Scientist: The target is UPF0179 protein Maeo_1037 from Methanococcus aeolicus: MDKRITLIGSKIAKTGNEFIYCGVLEECSECRFKKICHDGLIVGKRYRIVSVRSAKHPCIAYGDGVKVIEVEPSNNFTILIESKKALEGLTLSHSDIQCNNILCKYYNLCHSEGMPEKYKIMELHEKIKCPKGNSLIKATVSTIN

The starting antibody Fv, numbered sequentially along each chain, is: VH: QVQLQESGPGLVKPSQTLSLTCTVSGYSISSGLNWHWIRQHPGKGLEWIGSIFYEGDTWYNPSLKSLVTISADTSKNQFSLKLSSVTAADTAVYYCARDWEGDHPWYMDVWGQGTTVTVSS VL: DIQMTQSPSSVSASVGDRVTITCKASQGIRTEVAWYQQKPGKAPEPLIYEASTLQSGVPSRFSGSGSGTDFTLTISSLQPEDFATYYCQQARAFPPTFGQGTKLEIK

This is the structural model for those sequences.
Amino acid sequence: MDKRITLIGSKIAKTGNEFIYCGVLEECSECRFKKICHDGLIVGKRYRIVSVRSAKHPCIAYGDGVKVIEVEPSNNFTILIESKKALEGLTLSHSDIQCNNILCKYYNLCHSEGMPEKYKIMELHEKIKCPKGNSLIKATVSTIN
Amino acid sequence: QVQLQESGPGLVKPSQTLSLTCTVSGYSISSGLNWHWIRQHPGKGLEWIGSIFYEGDTWYNPSLKSLVTISADTSKNQFSLKLSSVTAADTAVYYCARDWEGDHPWYMDVWGQGTTVTVSS
Amino acid sequence: DIQMTQSPSSVSASVGDRVTITCKASQGIRTEVAWYQQKPGKAPEPLIYEASTLQSGVPSRFSGSGSGTDFTLTISSLQPEDFATYYCQQARAFPPTFGQGTKLEIK
């Protein structure tokens, strides 16, 4: 029931990909797809692509055009948390781990762009061996809005 | 040597705010550990009240609803508890405690000596 | 909340006896349990973290075991200074919770 139709850039229109809806761009004010792209989406909310239609349409925001997608809200995602904050059911405020090693295999789990301001720990998984020696644990978290 | 010491009034009237301070010596409260308040009711066991992490994250026992506030003053190396709208049920020995330095959160390794707070008319 | 239930609520034993105290969690907590000793008029002190890891300065007669929901604290040869109340505490899920305590009395 929460599935919605929208459009997204062709390069990122892949089933299973996630994105955060950031609102209507100034360039979209006169776009014939404005309603379909934006109606029913909540600014700051994360969505998962569940299907992709093959037809491309022109878009000034995406140089390779856009595709029609079906999305659903995505409340859960995986991050690394400092072990000192890792208790199931705990609500945390967003905080990036202090590390600039962009070549680290865990970099994206430590620096999740578009992370909501608050989240709840749903499940704790394994501890990881951080190359910098940080005490980190992998967790499934849920967005809170 | 790390030491924690609770301070504050031992007698508080119903409906008032209970206010306690934990003074920490031998360790900086800004060093990346959680700092806890726990209480022990007469003839009963221990109840976790809440915690603060140096970055200002706070967590409270849901059973205390929105009555609890924990704050820190890093310049004095202190953290404090306020419990509003107290009743006789809040009569207890109140402890502050430091989180264990090991790799797992929310175990208590250093406790204060405790301070008795009585809520009575 | 995860309920921690200790048994027995009290025990009387003689110096030199082996004493076992149990703690049961209302749901699985892996090994994420601590044990504390509280002597009369004093604050609790840690004995064991992570079900079985003995803390520095704790005599080797203390040991812990268990996983999942069932945990034990064992004193292999009771000493007069072991007269105290013992608490288990889970650190798996928010909020952290304590057992009701077990009072150990020396005959």

Colleague: All the structures and effects on binding here are computed predictions, not measurements.

Scientist: Would one expect heavy-chain Trp106Thr with light-chain Arg92Met to bind less well than the start?

Colleague: No, comparable binding is predicted, so the start stays. In CDR-H3, Trp106 rests against target Leu87 and Leu90, whereas threonine only grazes Leu87. In CDR-L3, methionine trades a salt bridge to target Glu88 for packing. Heavy-chain Asp103 loses its hold on target Lys127, but a new backbone hydrogen bond from heavy-chain His104 to target Lys84 may partly compensate.

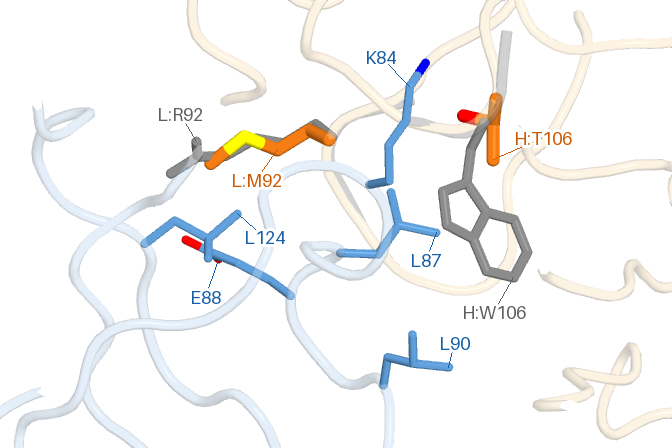
Heavy-chain Trp106Thr and light-chain Arg92Met near target Leu87, Glu88 and Leu90, with old side chains gray, new ones orange and target residues blue. Dashes in these pictures mark polar contacts in a single prediction; the text follows the consensus of the predictions, so the two can differ.

Scientist: True or false: heavy-chain Trp106Lys with light-chain Ala93His weakens predicted binding.

Colleague: False; predicted binding barely shifts, and neither is kept. Lysine still lies against target Leu87 but gives up Leu90, while histidine in CDR-L3 packs against target Glu88, which alanine hardly reaches. The loss and gain may cancel.

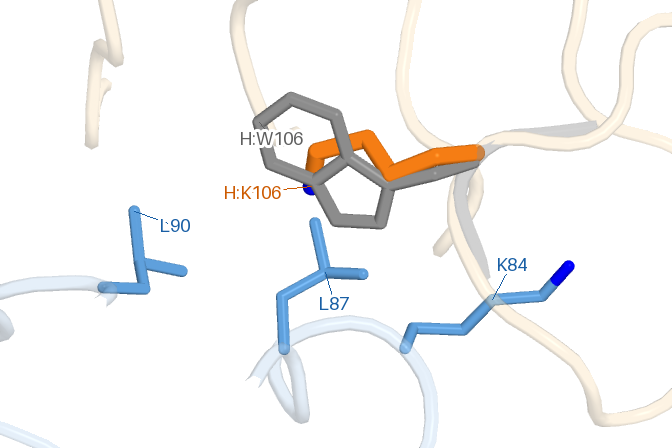
Heavy-chain Trp106Lys beside target Lys84, Leu87 and Leu90.

Scientist: With heavy-chain Trp106Tyr and light-chain Glu32Trp, would predicted binding get stronger?

Colleague: Yes, it is predicted to, making this the best design so far. Tyrosine keeps the contact with target Leu87. In CDR-L1, Glu32 has no steady partner, whereas tryptophan settles against target Leu124. Covering that hydrophobic side chain plausibly helps, though neither substitution can be credited alone.

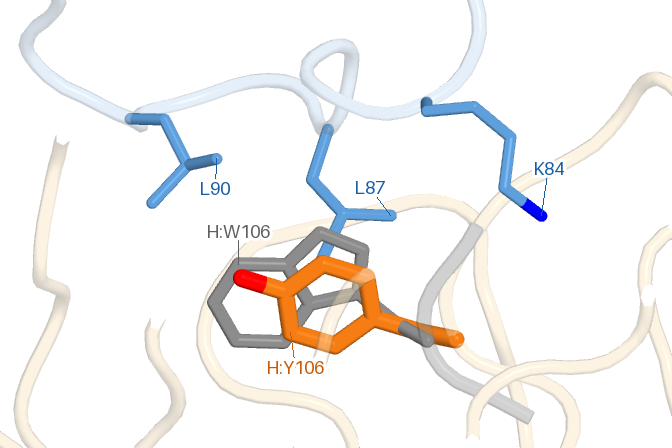
Heavy-chain Trp106Tyr beside target Lys84, Leu87 and Leu90.

Scientist: After adding heavy-chain Asn34Tyr, is the antibody expected to bind more or less avidly?

Colleague: More avidly, the prediction suggests, so it is carried forward. This CDR-H1 asparagine hydrogen-bonds to the backbone of target Lys84. Tyrosine bonds to the backbone of target Lys85 instead and also packs against that residue, while heavy-chain Leu33 now meets both lysines. The added packing probably outweighs losses elsewhere, including the backbone bond between light-chain Arg92 and target Glu88.

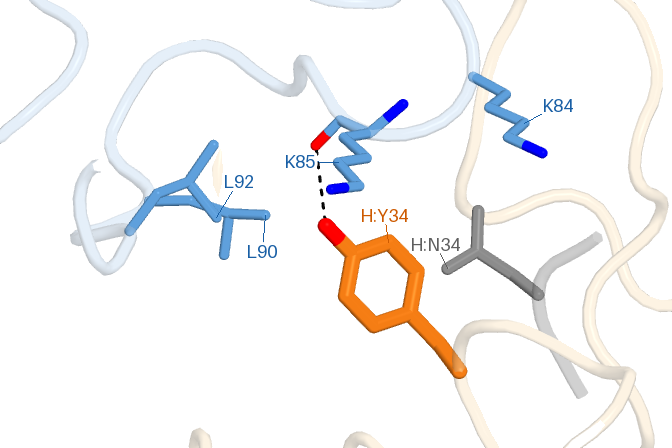
Heavy-chain Asn34Tyr with target Lys84, Lys85, Leu90 and Leu92.

Scientist: How does heavy-chain Leu33His compare: better, worse or equivalent?

Colleague: Equivalent, as modelled, so leucine stays. Leucine touches target Lys84 and Lys85, and histidine only Lys85, which suggests that reaching Lys84 from here matters little.

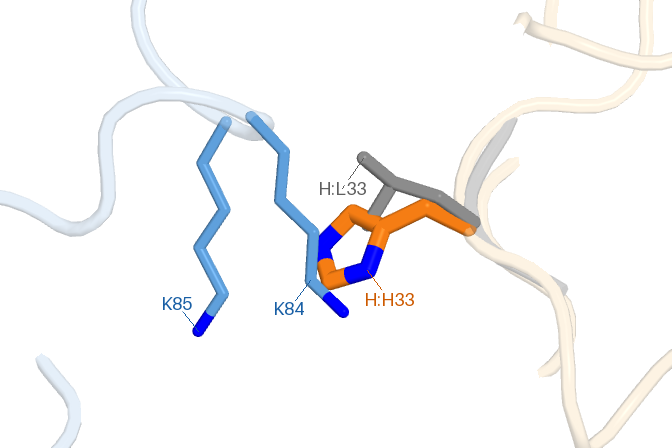
Heavy-chain Leu33His next to target Lys84 and Lys85.

Scientist: Is heavy-chain Pro105Gln expected to bind less well than the best design so far?

Colleague: Yes, far weaker binding is predicted, and it is dropped. This CDR-H3 proline nestles along target Lys84, Lys85, Ala86 and Leu87. With glutamine, the antibody cannot be placed reliably, so its contacts are unknown. The compact ring may both fit that surface and hold the loop in shape.

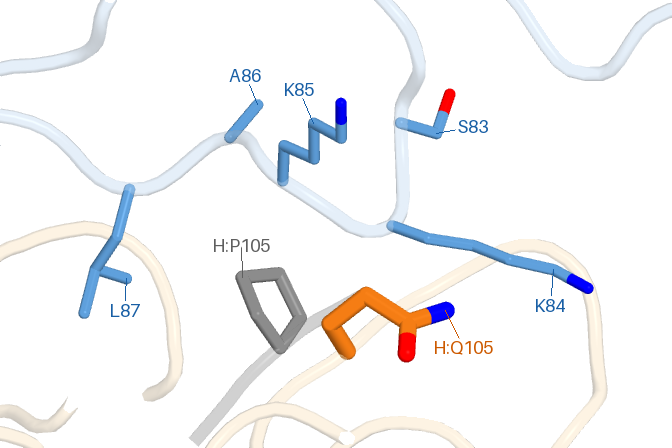
Heavy-chain Pro105Gln with the target stretch from Ser83 to Leu87.

Scientist: True or false: heavy-chain His104Val is predicted to make a weaker binder.

Colleague: True, it is predicted to be much weaker, so histidine remains. His104 only brushes target Ser83, Lys84, Ala86 and Leu87, and the valine design has no trustworthy bound arrangement. The contacts do not explain the drop; perhaps a branched side chain distorts CDR-H3.

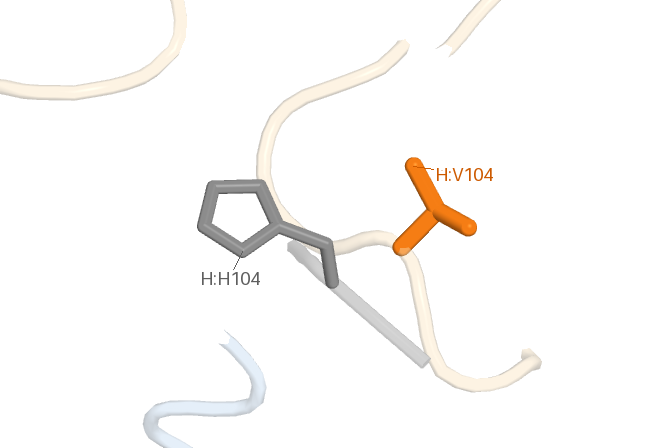
Heavy-chain His104Val, with the old binder laid onto the new pose and no target residue near enough to draw.

Scientist: If the antibody carried heavy-chain Tyr106Arg, would modelled binding strengthen?

Colleague: No, it is expected to weaken sharply, and tyrosine stays. In the best design so far, the ring lies against target Leu87 and Leu90. Where arginine would sit is uncertain. It may suit those leucines poorly, although charge alone is a doubtful explanation, since lysine is tolerated in the earlier paired design.

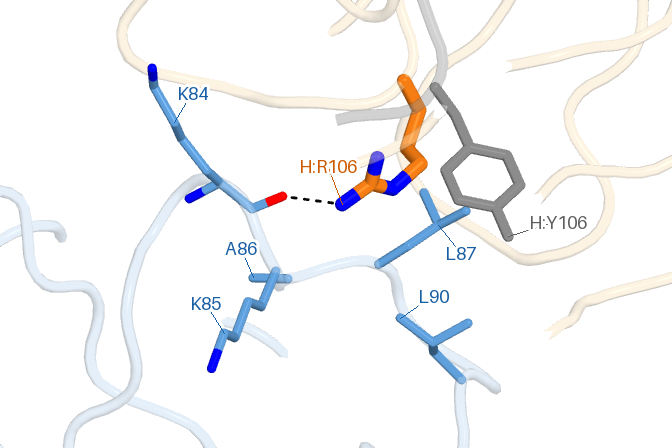
Heavy-chain Tyr106Arg with target Lys84 through Leu87, and Leu90.

Scientist: Does heavy-chain Asp103Glu make computed binding more or less avid?

Colleague: Far less avid, by prediction, so it is set aside. In CDR-H3, Asp103 hydrogen-bonds to target Ser135 and, through its backbone, to target Lys127. Glutamate yields no dependable model of the complex. Since the charge is unchanged, the extra length may be the problem.

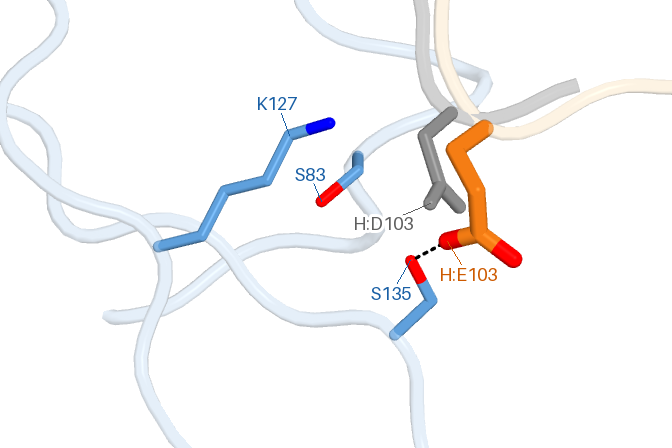
Heavy-chain Asp103Glu near target Ser83, Lys127 and Ser135.

Scientist: Is heavy-chain Leu33Tyr predicted to be a better, worse or equivalent binder?

Colleague: A better one, as computed, and it becomes the best design so far. Tyrosine packs against target Lys85 and gives up leucine's contact with Lys84. Histidine does the same without benefit, so the contacts alone do not explain this. The larger ring may cover the lysine's hydrocarbon stem more fully.

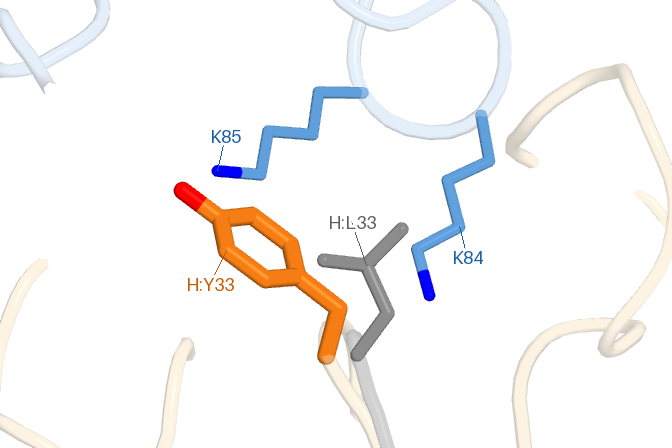
Heavy-chain Leu33Tyr next to target Lys84 and Lys85.

Scientist: Would one expect light-chain Phe94Leu to bind less well than that design?

Colleague: No, similar binding is expected, and phenylalanine is retained. At this CDR-L3 position, both residues pack against target Gly89 and Leu90 and share a backbone hydrogen bond with Glu88; leucine also reaches target Leu87. A hydrophobic side chain seems sufficient without an aromatic ring.

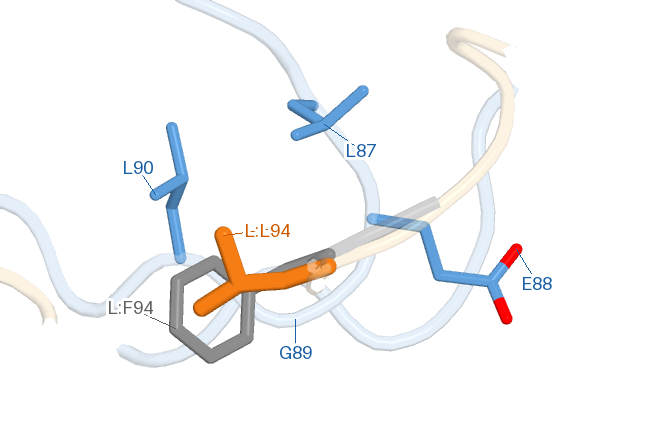
Light-chain Phe94Leu with target Leu87, Glu88, Gly89 and Leu90.

Scientist: True or false: heavy-chain Asp103Tyr weakens modelled binding.

Colleague: True, predicted binding falls, so aspartate stays. In the best design so far, it forms a salt bridge with target Lys127 and a hydrogen bond with Ser135. The bulky, neutral tyrosine merely skims them, and losing those polar bonds probably accounts for the decline.

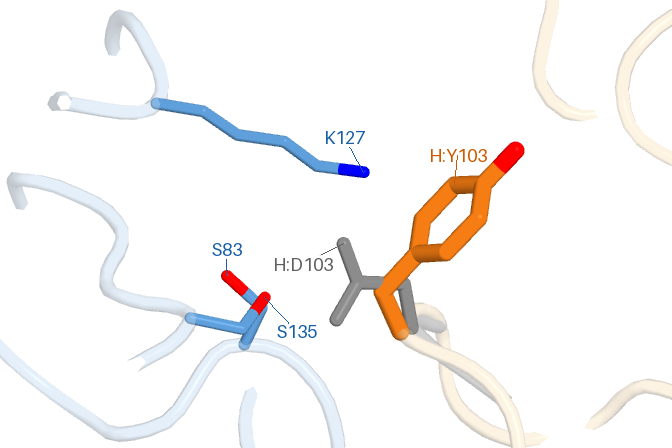
Heavy-chain Asp103Tyr near target Ser83, Lys127 and Ser135.

Scientist: Would heavy-chain Asp103Asn together with light-chain Arg30Leu be expected to strengthen binding?

Colleague: No, it is predicted to weaken instead, and neither is kept. Asparagine preserves the bond to target Ser135 but loses the salt bridge to Lys127. In CDR-L1, leucine cannot make arginine's hydrogen bonds to the backbone of target Leu124 and His125. Light-chain Glu50 picks up a salt bridge to target Lys127, apparently without making up the difference. Either substitution could be responsible.

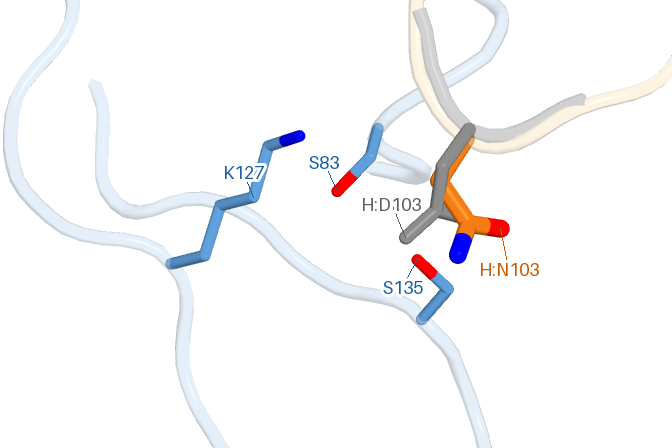
Heavy-chain Asp103Asn near target Ser83, Lys127 and Ser135.

Scientist: After heavy-chain Tyr106Ala, is predicted binding more or less avid?

Colleague: Much less avid, as modelled, so tyrosine remains. Alanine still meets target Leu87 but not Leu90, and heavy-chain Pro105 loses contact with target Lys85. The ring may support the surrounding packing in this design. That could depend on context, because threonine and lysine also miss Leu90 without a net penalty in their paired designs.

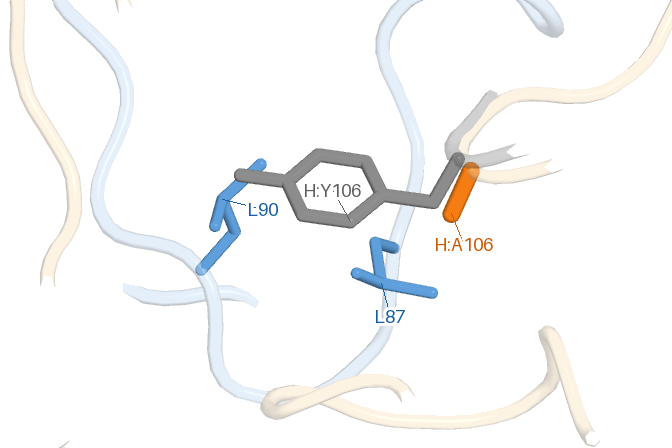
Heavy-chain Tyr106Ala beside target Leu87 and Leu90.

Scientist: Which design is best overall?

Colleague: The one with heavy-chain Leu33Tyr, Asn34Tyr and Trp106Tyr plus light-chain Glu32Trp. It is predicted to bind far better than the start, with moderate confidence in its interface. Its sequence is: VH: QVQLQESGPGLVKPSQTLSLTCTVSGYSISSGYYWHWIRQHPGKGLEWIGSIFYEGDTWYNPSLKSLVTISADTSKNQFSLKLSSVTAADTAVYYCARDWEGDHPYYMDVWGQGTTVTVSS VL: DIQMTQSPSSVSASVGDRVTITCKASQGIRTWVAWYQQKPGKAPEPLIYEASTLQSGVPSRFSGSGSGTDFTLTISSLQPEDFATYYCQQARAFPPTFGQGTKLEIK

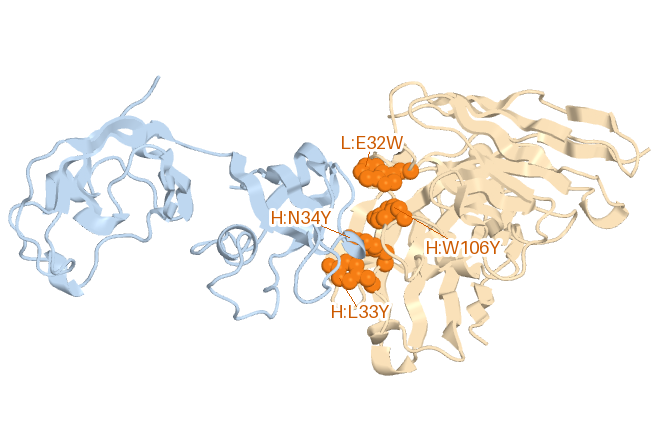
The whole final complex, with the target pale blue, the binder pale orange and side chains that differ from the start as orange spheres.

Scientist: What does this target want from a binder?

Colleague: The predictions favor ring-shaped side chains along target Lys84 to Leu90: heavy-chain Tyr33 and Tyr34 against Lys85, Pro105 along Lys84 to Leu87, and Tyr106 over Leu87 and Leu90. Light-chain position 94 accepts phenylalanine or leucine. Light-chain Trp32 covers target Leu124, though its benefit is seen only in a pair.

Among polar contacts, they favor the short, negatively charged heavy-chain Asp103 facing target Lys127 and Ser135. Light-chain Arg30 and Arg92 and heavy-chain Asp57 and Trp59 also bond to the target, but their individual worth is untested.

In the heavy chain, the predictions argue against lengthening or neutralizing Asp103, putting arginine or alanine at 106, or introducing Pro105Gln or His104Val. Even a CDR-H3 residue that scarcely meets the target can matter greatly to predicted binding.